Minibinder variants against an Mth938-like domain-containing protein

The surface that the binder covered on this Mth938-like domain-containing protein had two main parts: exposed strand edges near the N-terminus, and a helix near the C-terminus that mixed hydrophobic and charged side chains. The 91-residue minibinder paired its first strand with those edges and laid its fourth helix across the neighbouring surface. All structures here were generated by a model, and every effect on binding was predicted from those interfaces rather than measured.

Target sequence: MDNQAGATIKKEVTDNLHIKSYAPNFFRLNDESEWHNTSILLQNKEVLTDTTLLPATFDEITEAHIQAWISRKPTLVLIGTGNKMEFLAPQWRALLYQNGIGVETMATESLCRTFAILAAEDRNALGVFFPIIEA

Starting binder sequence: GIYEFEVYRIKDKDGKTLLLPLSEEQYKTFVDFFKSKGILRYNKYSEDKEIDIEYDEDAYDLVKELLEENEEILKKNREKLLKYLEEFKNQ

This is the structural model for those sequences.
């Protein structure tokens, strides 16, 4: 009764930035940098907090923010909306779509894990992380 | 509490790969289970030496539950994202 070889598992390493640890109002990236009480934007090897690129909260997204994201030419925009998933306003989704950019929202905890996969796959995704807030 | 994870690449016996974000405890559970069954090798040099023979039903169900918990989140997002990329590519 011979059987074929089993599965293998190994740690994946990437130079692209992603979340490695998170908690309320806290992100630690795979480069060991820590970000407290702030939203952050990740794309490839950059972490950004510039208010022209992202507001403090999900509800404060404006057209100027969307246009700034478009100008960074991501393949996808992924938004972590905080503690629970919220829907992006239809006009913002349409604007990104008109520019060839897919967009998805999810709870920030889910994005932390999902974005790490995309970073490891070198997808040129733009991740917008609004912090988790304690209840 | 701080939630931590690393990304792991799993390659199955058919050469298919999957990336999973696992906490240290999830990783140890996964590794210890497969080691106890003698069906998984964990080094990057020796893929061809591991024999994945047969799971008992209880062990299979445990591994399946662990993989499905993480995979459901990743699968939903990955399938949706790949669909978007395909649509853009075909336009």
């Amino acid at each position: 009764m011979d059987n074929q070889a089993g599965a293998t598992i190994k740690k994946e390493v990437t130079d692209n930035l992603h979340i490695k640890s998170y908690a309320p109002n806290f992100f630690r990236l795979n480069d060991e940098s820590e970000w407290h009480n702030t939203s952050i934007l990740l794309q490839n090897k950059e972490v950004l907090t510039d208010t022209t690129l992202l507001p403090a909260t999900f509800d404060e997204i404006t057209e100027a923010h969307i246009q700034a994201w478009i100008s960074r030419k991501p393949t996808l925009v992924l938004i972590g909306t905080g503690n629970k998933m919220e829907f992006l306003a239809p006009q913002w989704r349409a604007l990104l779509y008109q520019n060839g950019i897919g967009v998805e929202t999810m709870a920030t905890e889910s994005l932390c894990r999902t974005f790490a996969i995309l970073a490891a796959e070198d997808r040129n995704a733009l991740g917008v992380f609004f912090p988790i807030i304690e209840a | 509490g701080i939630y931590e994870f690393e990304v792991y690449r799993i390659k199955d016996k058919d050469g298919k790969t999957l990336l999973l974000p696992l906490s240290e405890e999830q990783y140890k559970t996964f590794v210890d289970f497969f080691k106890s069954k003698g069906i998984l090798r964990y080094n990057k040099y020796s893929e061809d030496k591991e024999i994945d023979i047969e799971y008992d039903e209880d062990a299979y169900d445990l591994v399946k539950e662990l993989l499905e918990e993480n995979e459901e989140i990743l699968k939903k997002n990955r399938e949706k994202l790949l669909k978007y990329l395909e649509e853009f590519k075909n336009q």

In the starting complex, binder residues Y3, F5, V7, R9 and K11 made backbone hydrogen bonds with target Y22, K20, E12, K10 and T8, respectively. Binder F5 also reached C112, R113 and A116 on the target helix. Each trial edited the working design, meaning the best binder up to that point, and was compared with it.

Trial 1 made Y84→A in the binder's fourth helix. Put simply, the binder was predicted to stick to the target just as before. The tyrosine had rested against target Y97 and hydrogen-bonded to E104, whereas alanine only grazed target L76 and E104. Elsewhere, binder I51 and I53 gained backbone hydrogen bonds to target I9 and A7. Either the ring had contributed little or the new pairing offset its loss. The edit was not kept.

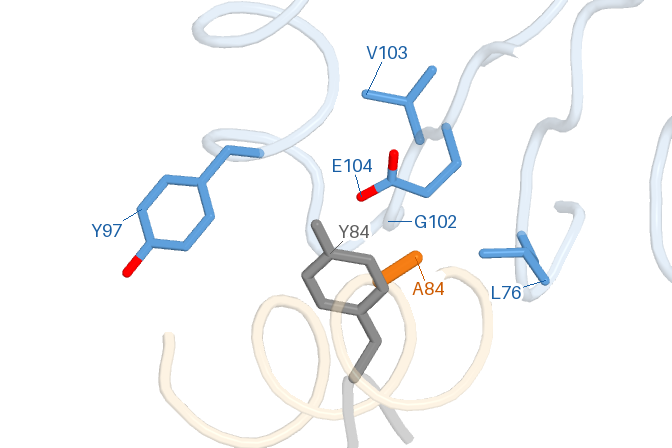
Y84→A near target L76, Y97 and E104, with the old side chain in gray, the new one in orange and target residues in blue. Here and below, any dashes link polar atoms that lie close in one sampled model; only those that persist from model to model count as bonds in the text.

Trial 2 made D52→I in the fourth strand. Once it was introduced, the modelled binder was neither tighter nor weaker. Aspartate had only brushed target G6 and A7, and isoleucine did little more at A7 and T8. Its neighbours in the binder, I51 and I53, paired with the target backbone, but the side chain itself seemed too peripheral to matter. The working design kept D52.

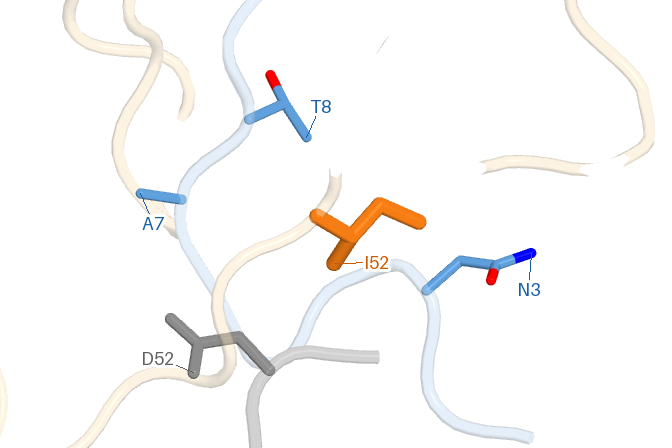
D52→I near target N3, A7 and T8, with the old binder laid onto the new pose.

Trial 3 introduced Y27→V in the first helix, and what the prediction showed was steady binding. The shorter valine lost the tyrosine's contact with target I9. The binder shifted, giving up salt bridges to target R28 and E104, while its I51 settled against target I9 and its P21 against target I117. Those gains may have balanced the losses. The edit was set aside.

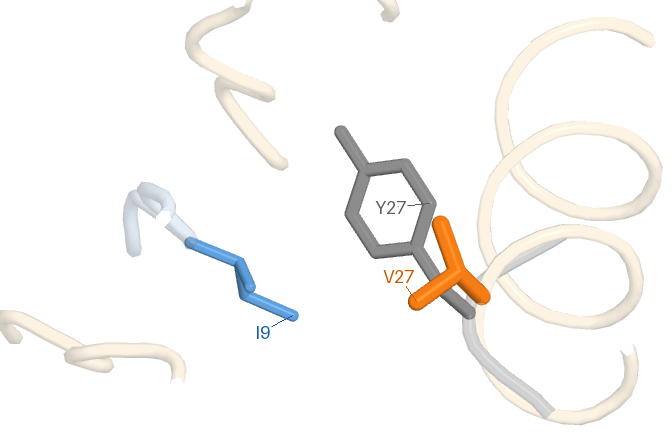
Y27→V beside target I9.

Trial 4 combined L74→R in the third helix with L81→K in the fourth. As far as predicted binding went, the pair was neutral. Binder L74 had touched target I117, and binder L81 had touched target L78 and L118. Neither charged replacement held a lasting contact in the shifted complex. Losing hydrophobic packing usually carries a cost, which new backbone bonds from binder I51 and I53 may have covered. Both leucines stayed.

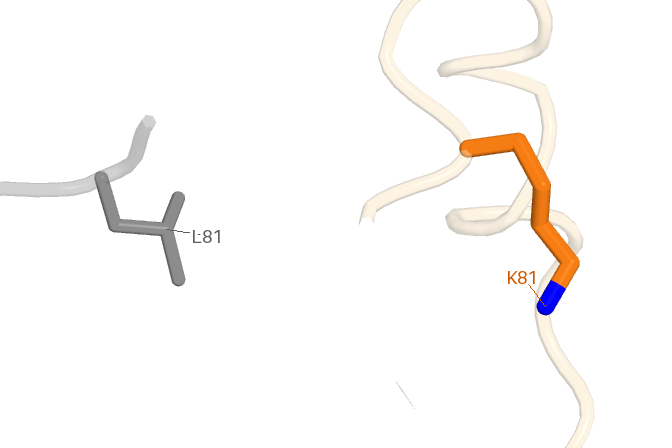
L81→K, with the old binder laid onto the new pose and no target residue close enough to draw.

Trial 5 made D52→E in the fourth strand. In short, the binder was expected to hold on about as well as before. The longer glutamate reached target T8, where aspartate had only skimmed G6 and A7, and the flanking backbone bonds appeared again. The contacts did not explain why these additions brought no benefit. The working design was unchanged.

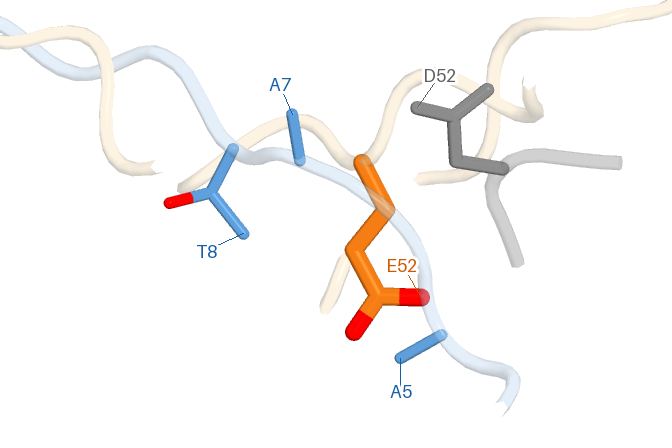
D52→E near target A5, A7 and T8, with the old binder superimposed on the new pose.

Trial 6 made R78→K in the fourth helix. With lysine in place, the binder became neither stronger nor weaker in the prediction. Both side chains formed a salt bridge with target E121, and lysine avoided the arginine's close approach to the like charge of target R123. That repulsion was apparently minor, and either positive residue served. The edit was not carried forward.

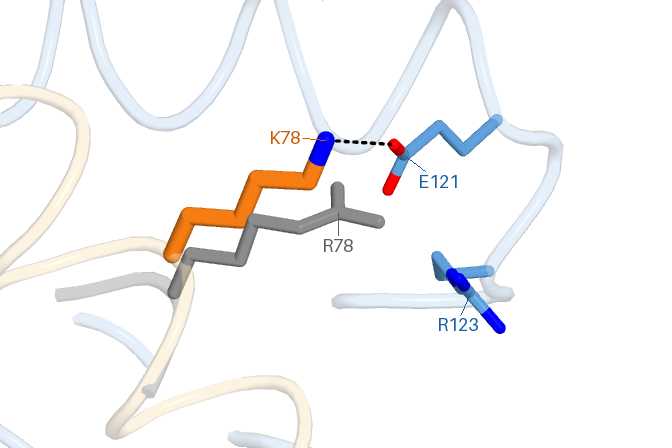
R78→K beside target E121 and R123.

Trial 7 introduced K80→E in the same helix, and the result was tighter predicted binding. Lysine had formed a salt bridge with target E104. With the charge reversed, the binder shifted, and glutamate lay against target R113 and formed a salt bridge there instead. Binder K13, P21 and I53 gained contacts with target G6, I117 and I9, while binder F30 and N77 lost theirs with target I9 and M106. An acid suited the positive R113, although the benefit may have come partly from the whole rearrangement. This variant became the working design.

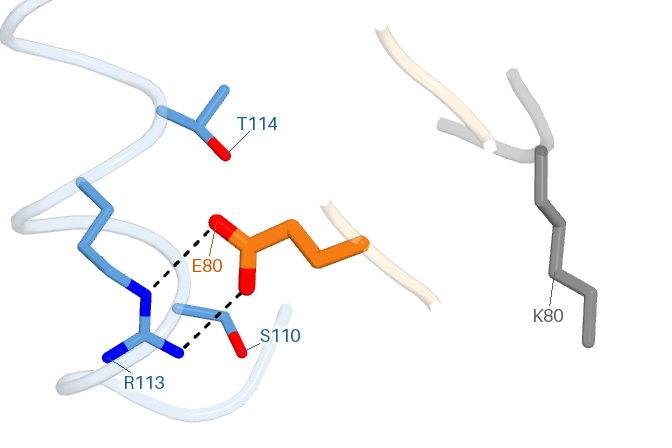
K80→E near target S110, R113 and T114, with the old binder laid onto the new pose.

Trial 8 made I53→Y in the fourth strand. For binding the target, the edit was predicted to be detrimental. Isoleucine had packed against target I9 and made a backbone hydrogen bond with T8. Tyrosine did neither and only grazed target A7 and T8. The binder also moved, breaking the salt bridge between its E80 and target R113. The ring was probably too bulky for this strand position, and I53 was retained.

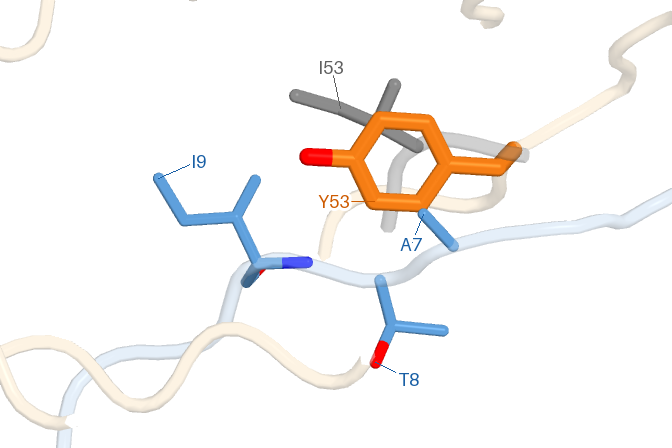
I53→Y beside target A7, T8 and I9.

Trial 9 made E50→Y in the loop before the fourth strand. Put simply, the modelled binder stuck just as it had. Glutamate had leaned on target K10, and tyrosine covered both K10 and T8. The wider contact with these polar residues seemed to add little, and the edit was dropped.

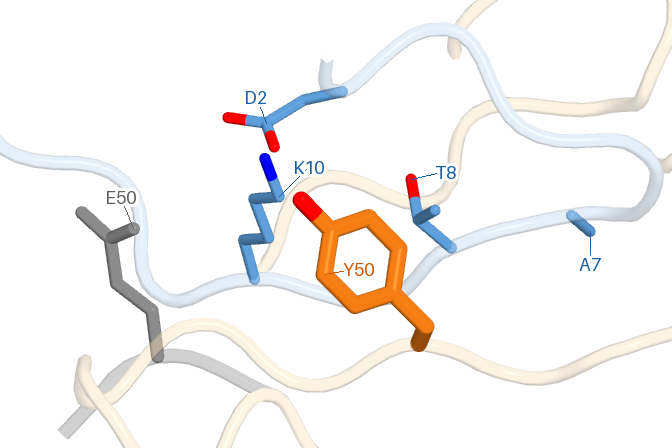
E50→Y near target D2, A7, T8 and K10, with the old binder overlaid on the new pose.

Trial 10 made A59→I in the second helix. Once it was introduced, the design became a far tighter binder in the prediction. Alanine had scarcely reached target A7, while isoleucine packed against it. Binder D48 also gained a salt bridge with target K10, and binder E50 a contact with target T8. Since target A7 offered only a methyl group, a larger hydrophobic partner plausibly filled space left empty between the two alanines. The edit joined K80→E in the working design.

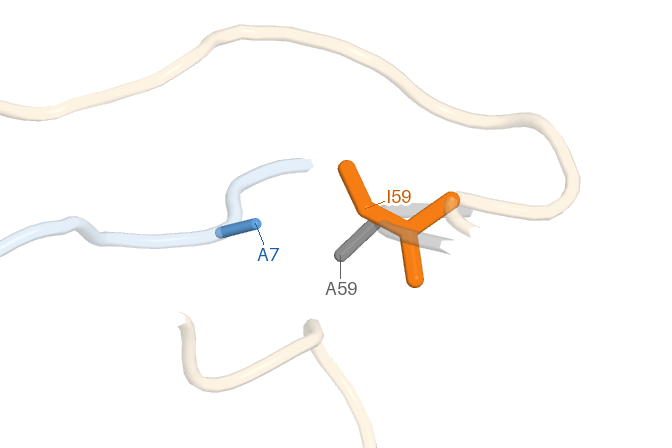
A59→I beside target A7.

Trial 11 introduced two loop edits, K49→W and N77→D, and what followed was looser computed binding. Lysine had hardly met target I9, whereas tryptophan made a backbone hydrogen bond with it. Binder I51 switched its own backbone bond from target I9 to A7, and binder Y8 and E50 lost contacts with target I9 and K10. Aspartate turned the asparagine's contact with target R113 into a salt bridge. The altered strand pairing may have outweighed that bridge, but neither edit was tested alone. Both were discarded.

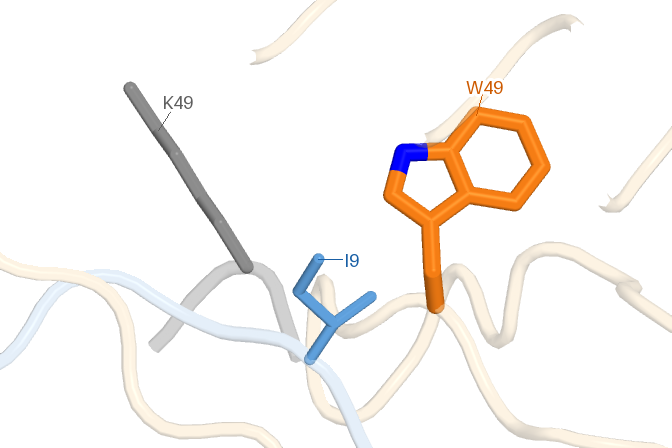
K49→W beside target I9, with the old binder laid onto the new pose.

Trial 12 paired Y8→F in the first strand with K76→P in the loop before the fourth helix. As far as modelled binding went, the combination was neutral. Phenylalanine kept the tyrosine's contacts with target I9 and K11. Proline gave up the lysine's salt bridge with target E109 and only brushed R113, suggesting that this bridge was dispensable. Neither edit was kept.

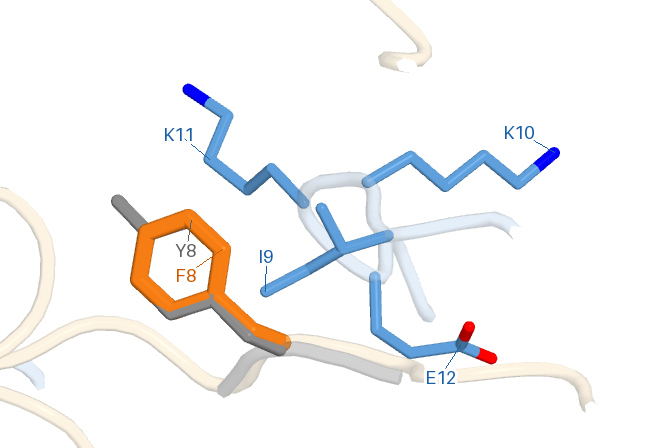
Y8→F beside target I9, K10, K11 and E12.

Trial 13 made Y8→F alone. In plain terms, the binder was predicted to hold the target as before. The ring still lay against target K11, though this time it lost its contact with I9. Together with the previous trial, this suggested that the tyrosine hydroxyl mattered little. The working design stayed as it was.

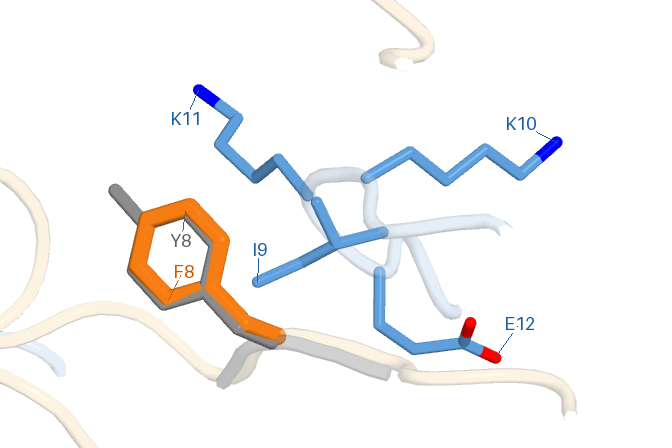
Y8→F as a single edit, with target I9 through E12.

Trial 14 made I53→Y again, now with I59 present in the binder. Once tyrosine was in, the predicted binder became weaker. In this background, isoleucine had made a backbone hydrogen bond with target A7 and touched both A7 and I9. Tyrosine rested on target G6 and A7 but lost the hydrogen bond and the I9 contact, and binder Y8 also came away from target I9. As in trial 8, the ring seemed to interfere with strand pairing, and it was rejected.

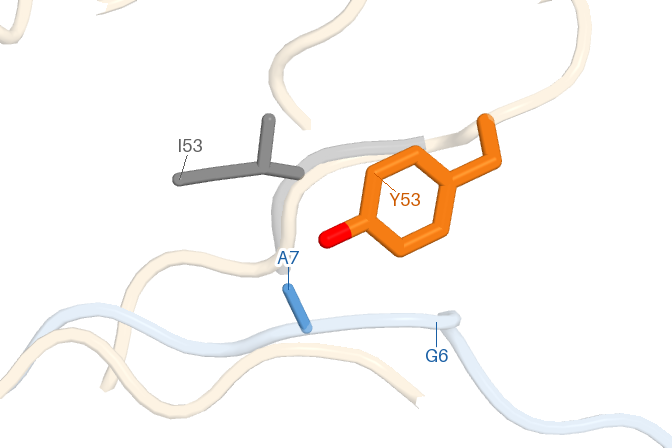
I53→Y near target G6 and A7, with the old binder superimposed on the new pose.

Trial 15 introduced K13→V in the loop after the first strand, and predicted binding held steady. Valine still touched target G6 but lacked the backbone hydrogen bond that lysine had made with it. That bond, just beyond the end of the binder's strand, appeared to count for little. The edit was not adopted.

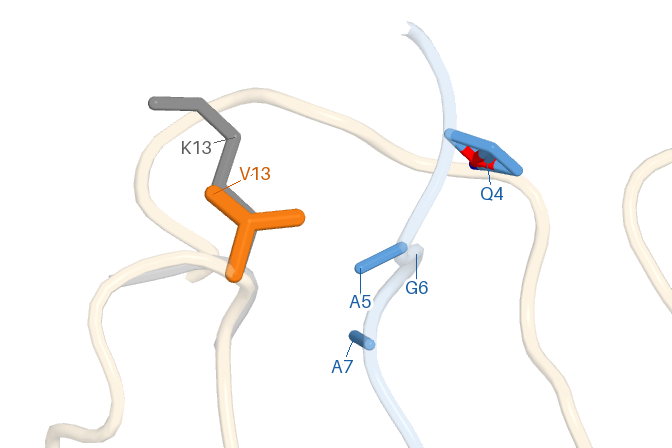
K13→V near target Q4, A5, G6 and A7.

Trial 16 made I10→W in the first strand. Where computed binding was concerned, it was detrimental. Isoleucine had sat against target I9, and tryptophan reached both I9 and A7. Binder Y55 also met target A7, but binder D48 lost its salt bridge with target K10 and binder E50 its contact with target T8. The large indole may have crowded a patch already occupied by binder I53 and I59. The working design kept I10.

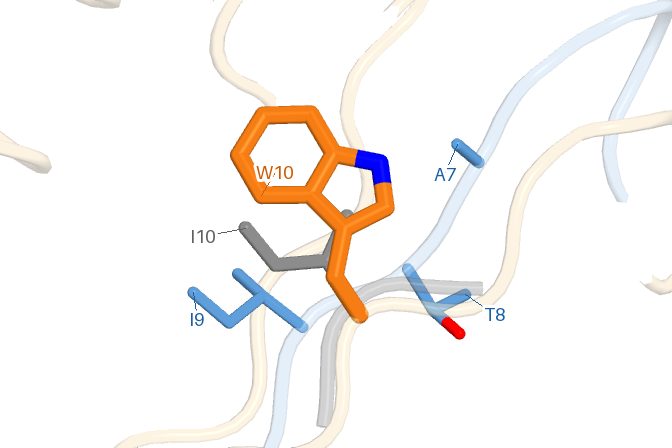
I10→W beside target A7, T8 and I9.

Trial 17 combined F5→W and R9→T, both in the first strand. Put simply, the pair was predicted to make the binder stick less tightly. Tryptophan kept most of the phenylalanine's contacts and added target S21 and a hydrogen bond to the backbone of I19, but it lost A116. Nearby, binder Y3 lost both its backbone bond and its packing with target Y22. Threonine preserved the backbone bond to target K10 but replaced the salt bridge to E12 with a hydrogen bond. Either disturbance could have been responsible, and neither edit was retained.

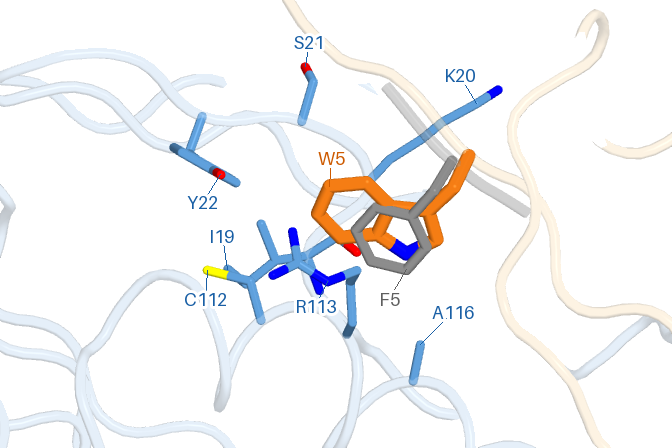
F5→W among target I19, K20, S21, Y22, C112, R113 and A116.

Trial 18 combined L19→F in the second strand with I53→Y. With both introduced, the design became a weaker binder in the model. Phenylalanine kept the leucine's contacts with target E12, I117 and E121 and added A120. Tyrosine again lost the backbone bond to target A7 and the packing against I9. Because I53→Y had twice been unfavourable alone, it was the likely cause, and the effect of L19→F remained unresolved. The pair was dropped.

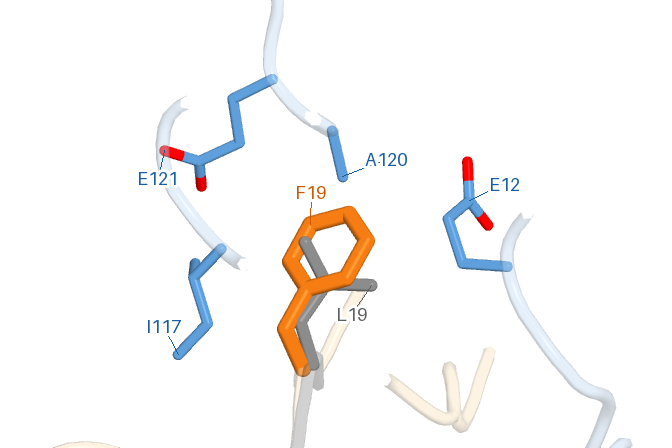
L19→F near target E12, I117, A120 and E121.

Trial 19 introduced D52→I in the fourth strand with Y55→T in the following loop, and what the prediction showed was tighter binding. Binder position 52 only skimmed target A7 and T8, before and after. Tyrosine had grazed target A5 and G6, and threonine grazed A5 alone. Binder Y27 lost its contact with target I9, and binder D48 its salt bridge with target K10, so the contacts did not explain the gain. D52→I had been neutral in trial 2, but in a different background, so neither edit could be credited alone. Both entered the working design.

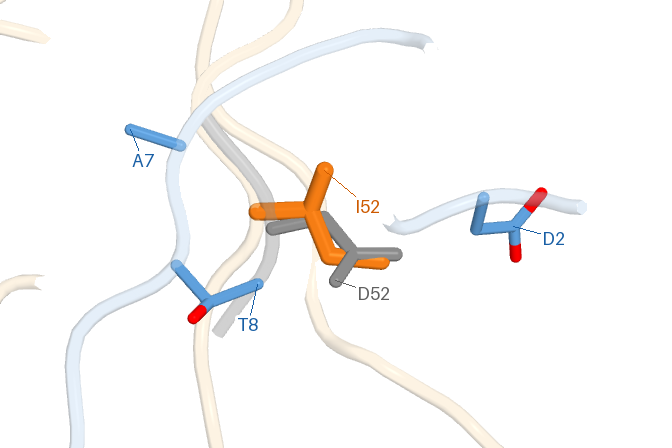
D52→I near target D2, A7 and T8.

The best design overall came from trial 19 and carried D52→I, Y55→T, A59→I and K80→E. It was predicted to bind far better than the starting binder, and its interface was modelled with confidence.

Final binder sequence: GIYEFEVYRIKDKDGKTLLLPLSEEQYKTFVDFFKSKGILRYNKYSEDKEIIIETDEDIYDLVKELLEENEEILKKNREELLKYLEEFKNQ

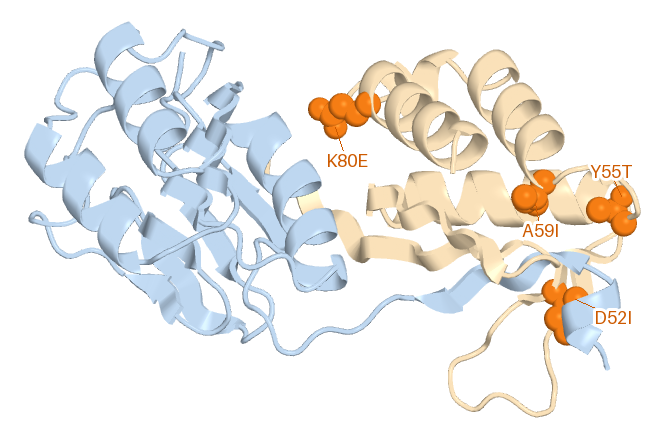
The whole final complex, with the target in pale blue, the binder in pale orange and the side chains that differ from the start as orange spheres.

Taken together, the predictions favored a binder that paired with the target's N-terminal strand from both sides, through its first strand and through I51 and I53 of its fourth. Around target A7 and I9, they favored branched aliphatic side chains, with isoleucine at binder positions 10, 53 and 59. The largest gain came from extending position 59 to meet target A7. Against the target helix, they favored glutamate at binder position 80, facing target R113. The best model also retained binder F5 between the target's strand and helix, binder L19 and P21 on target I117, and salt bridges from binder E6 and R9 to target K20 and E12, though none of these was tested singly. Isoleucine at binder position 52 and threonine at 55 were favored as a pair.

The predictions disfavored large aromatic rings at binder positions 10 and 53, as well as the combinations F5→W with R9→T and K49→W with N77→D. Most of these disturbed backbone pairing with the target, and added contacts did not rescue them. The substitutions tried at binder positions 8, 13, 27, 50, 74, 76, 78, 81 and 84 made little predicted difference. What the models favored most was intact strand pairing, snug hydrophobic packing around target A7 and I9, and an acid at binder position 80.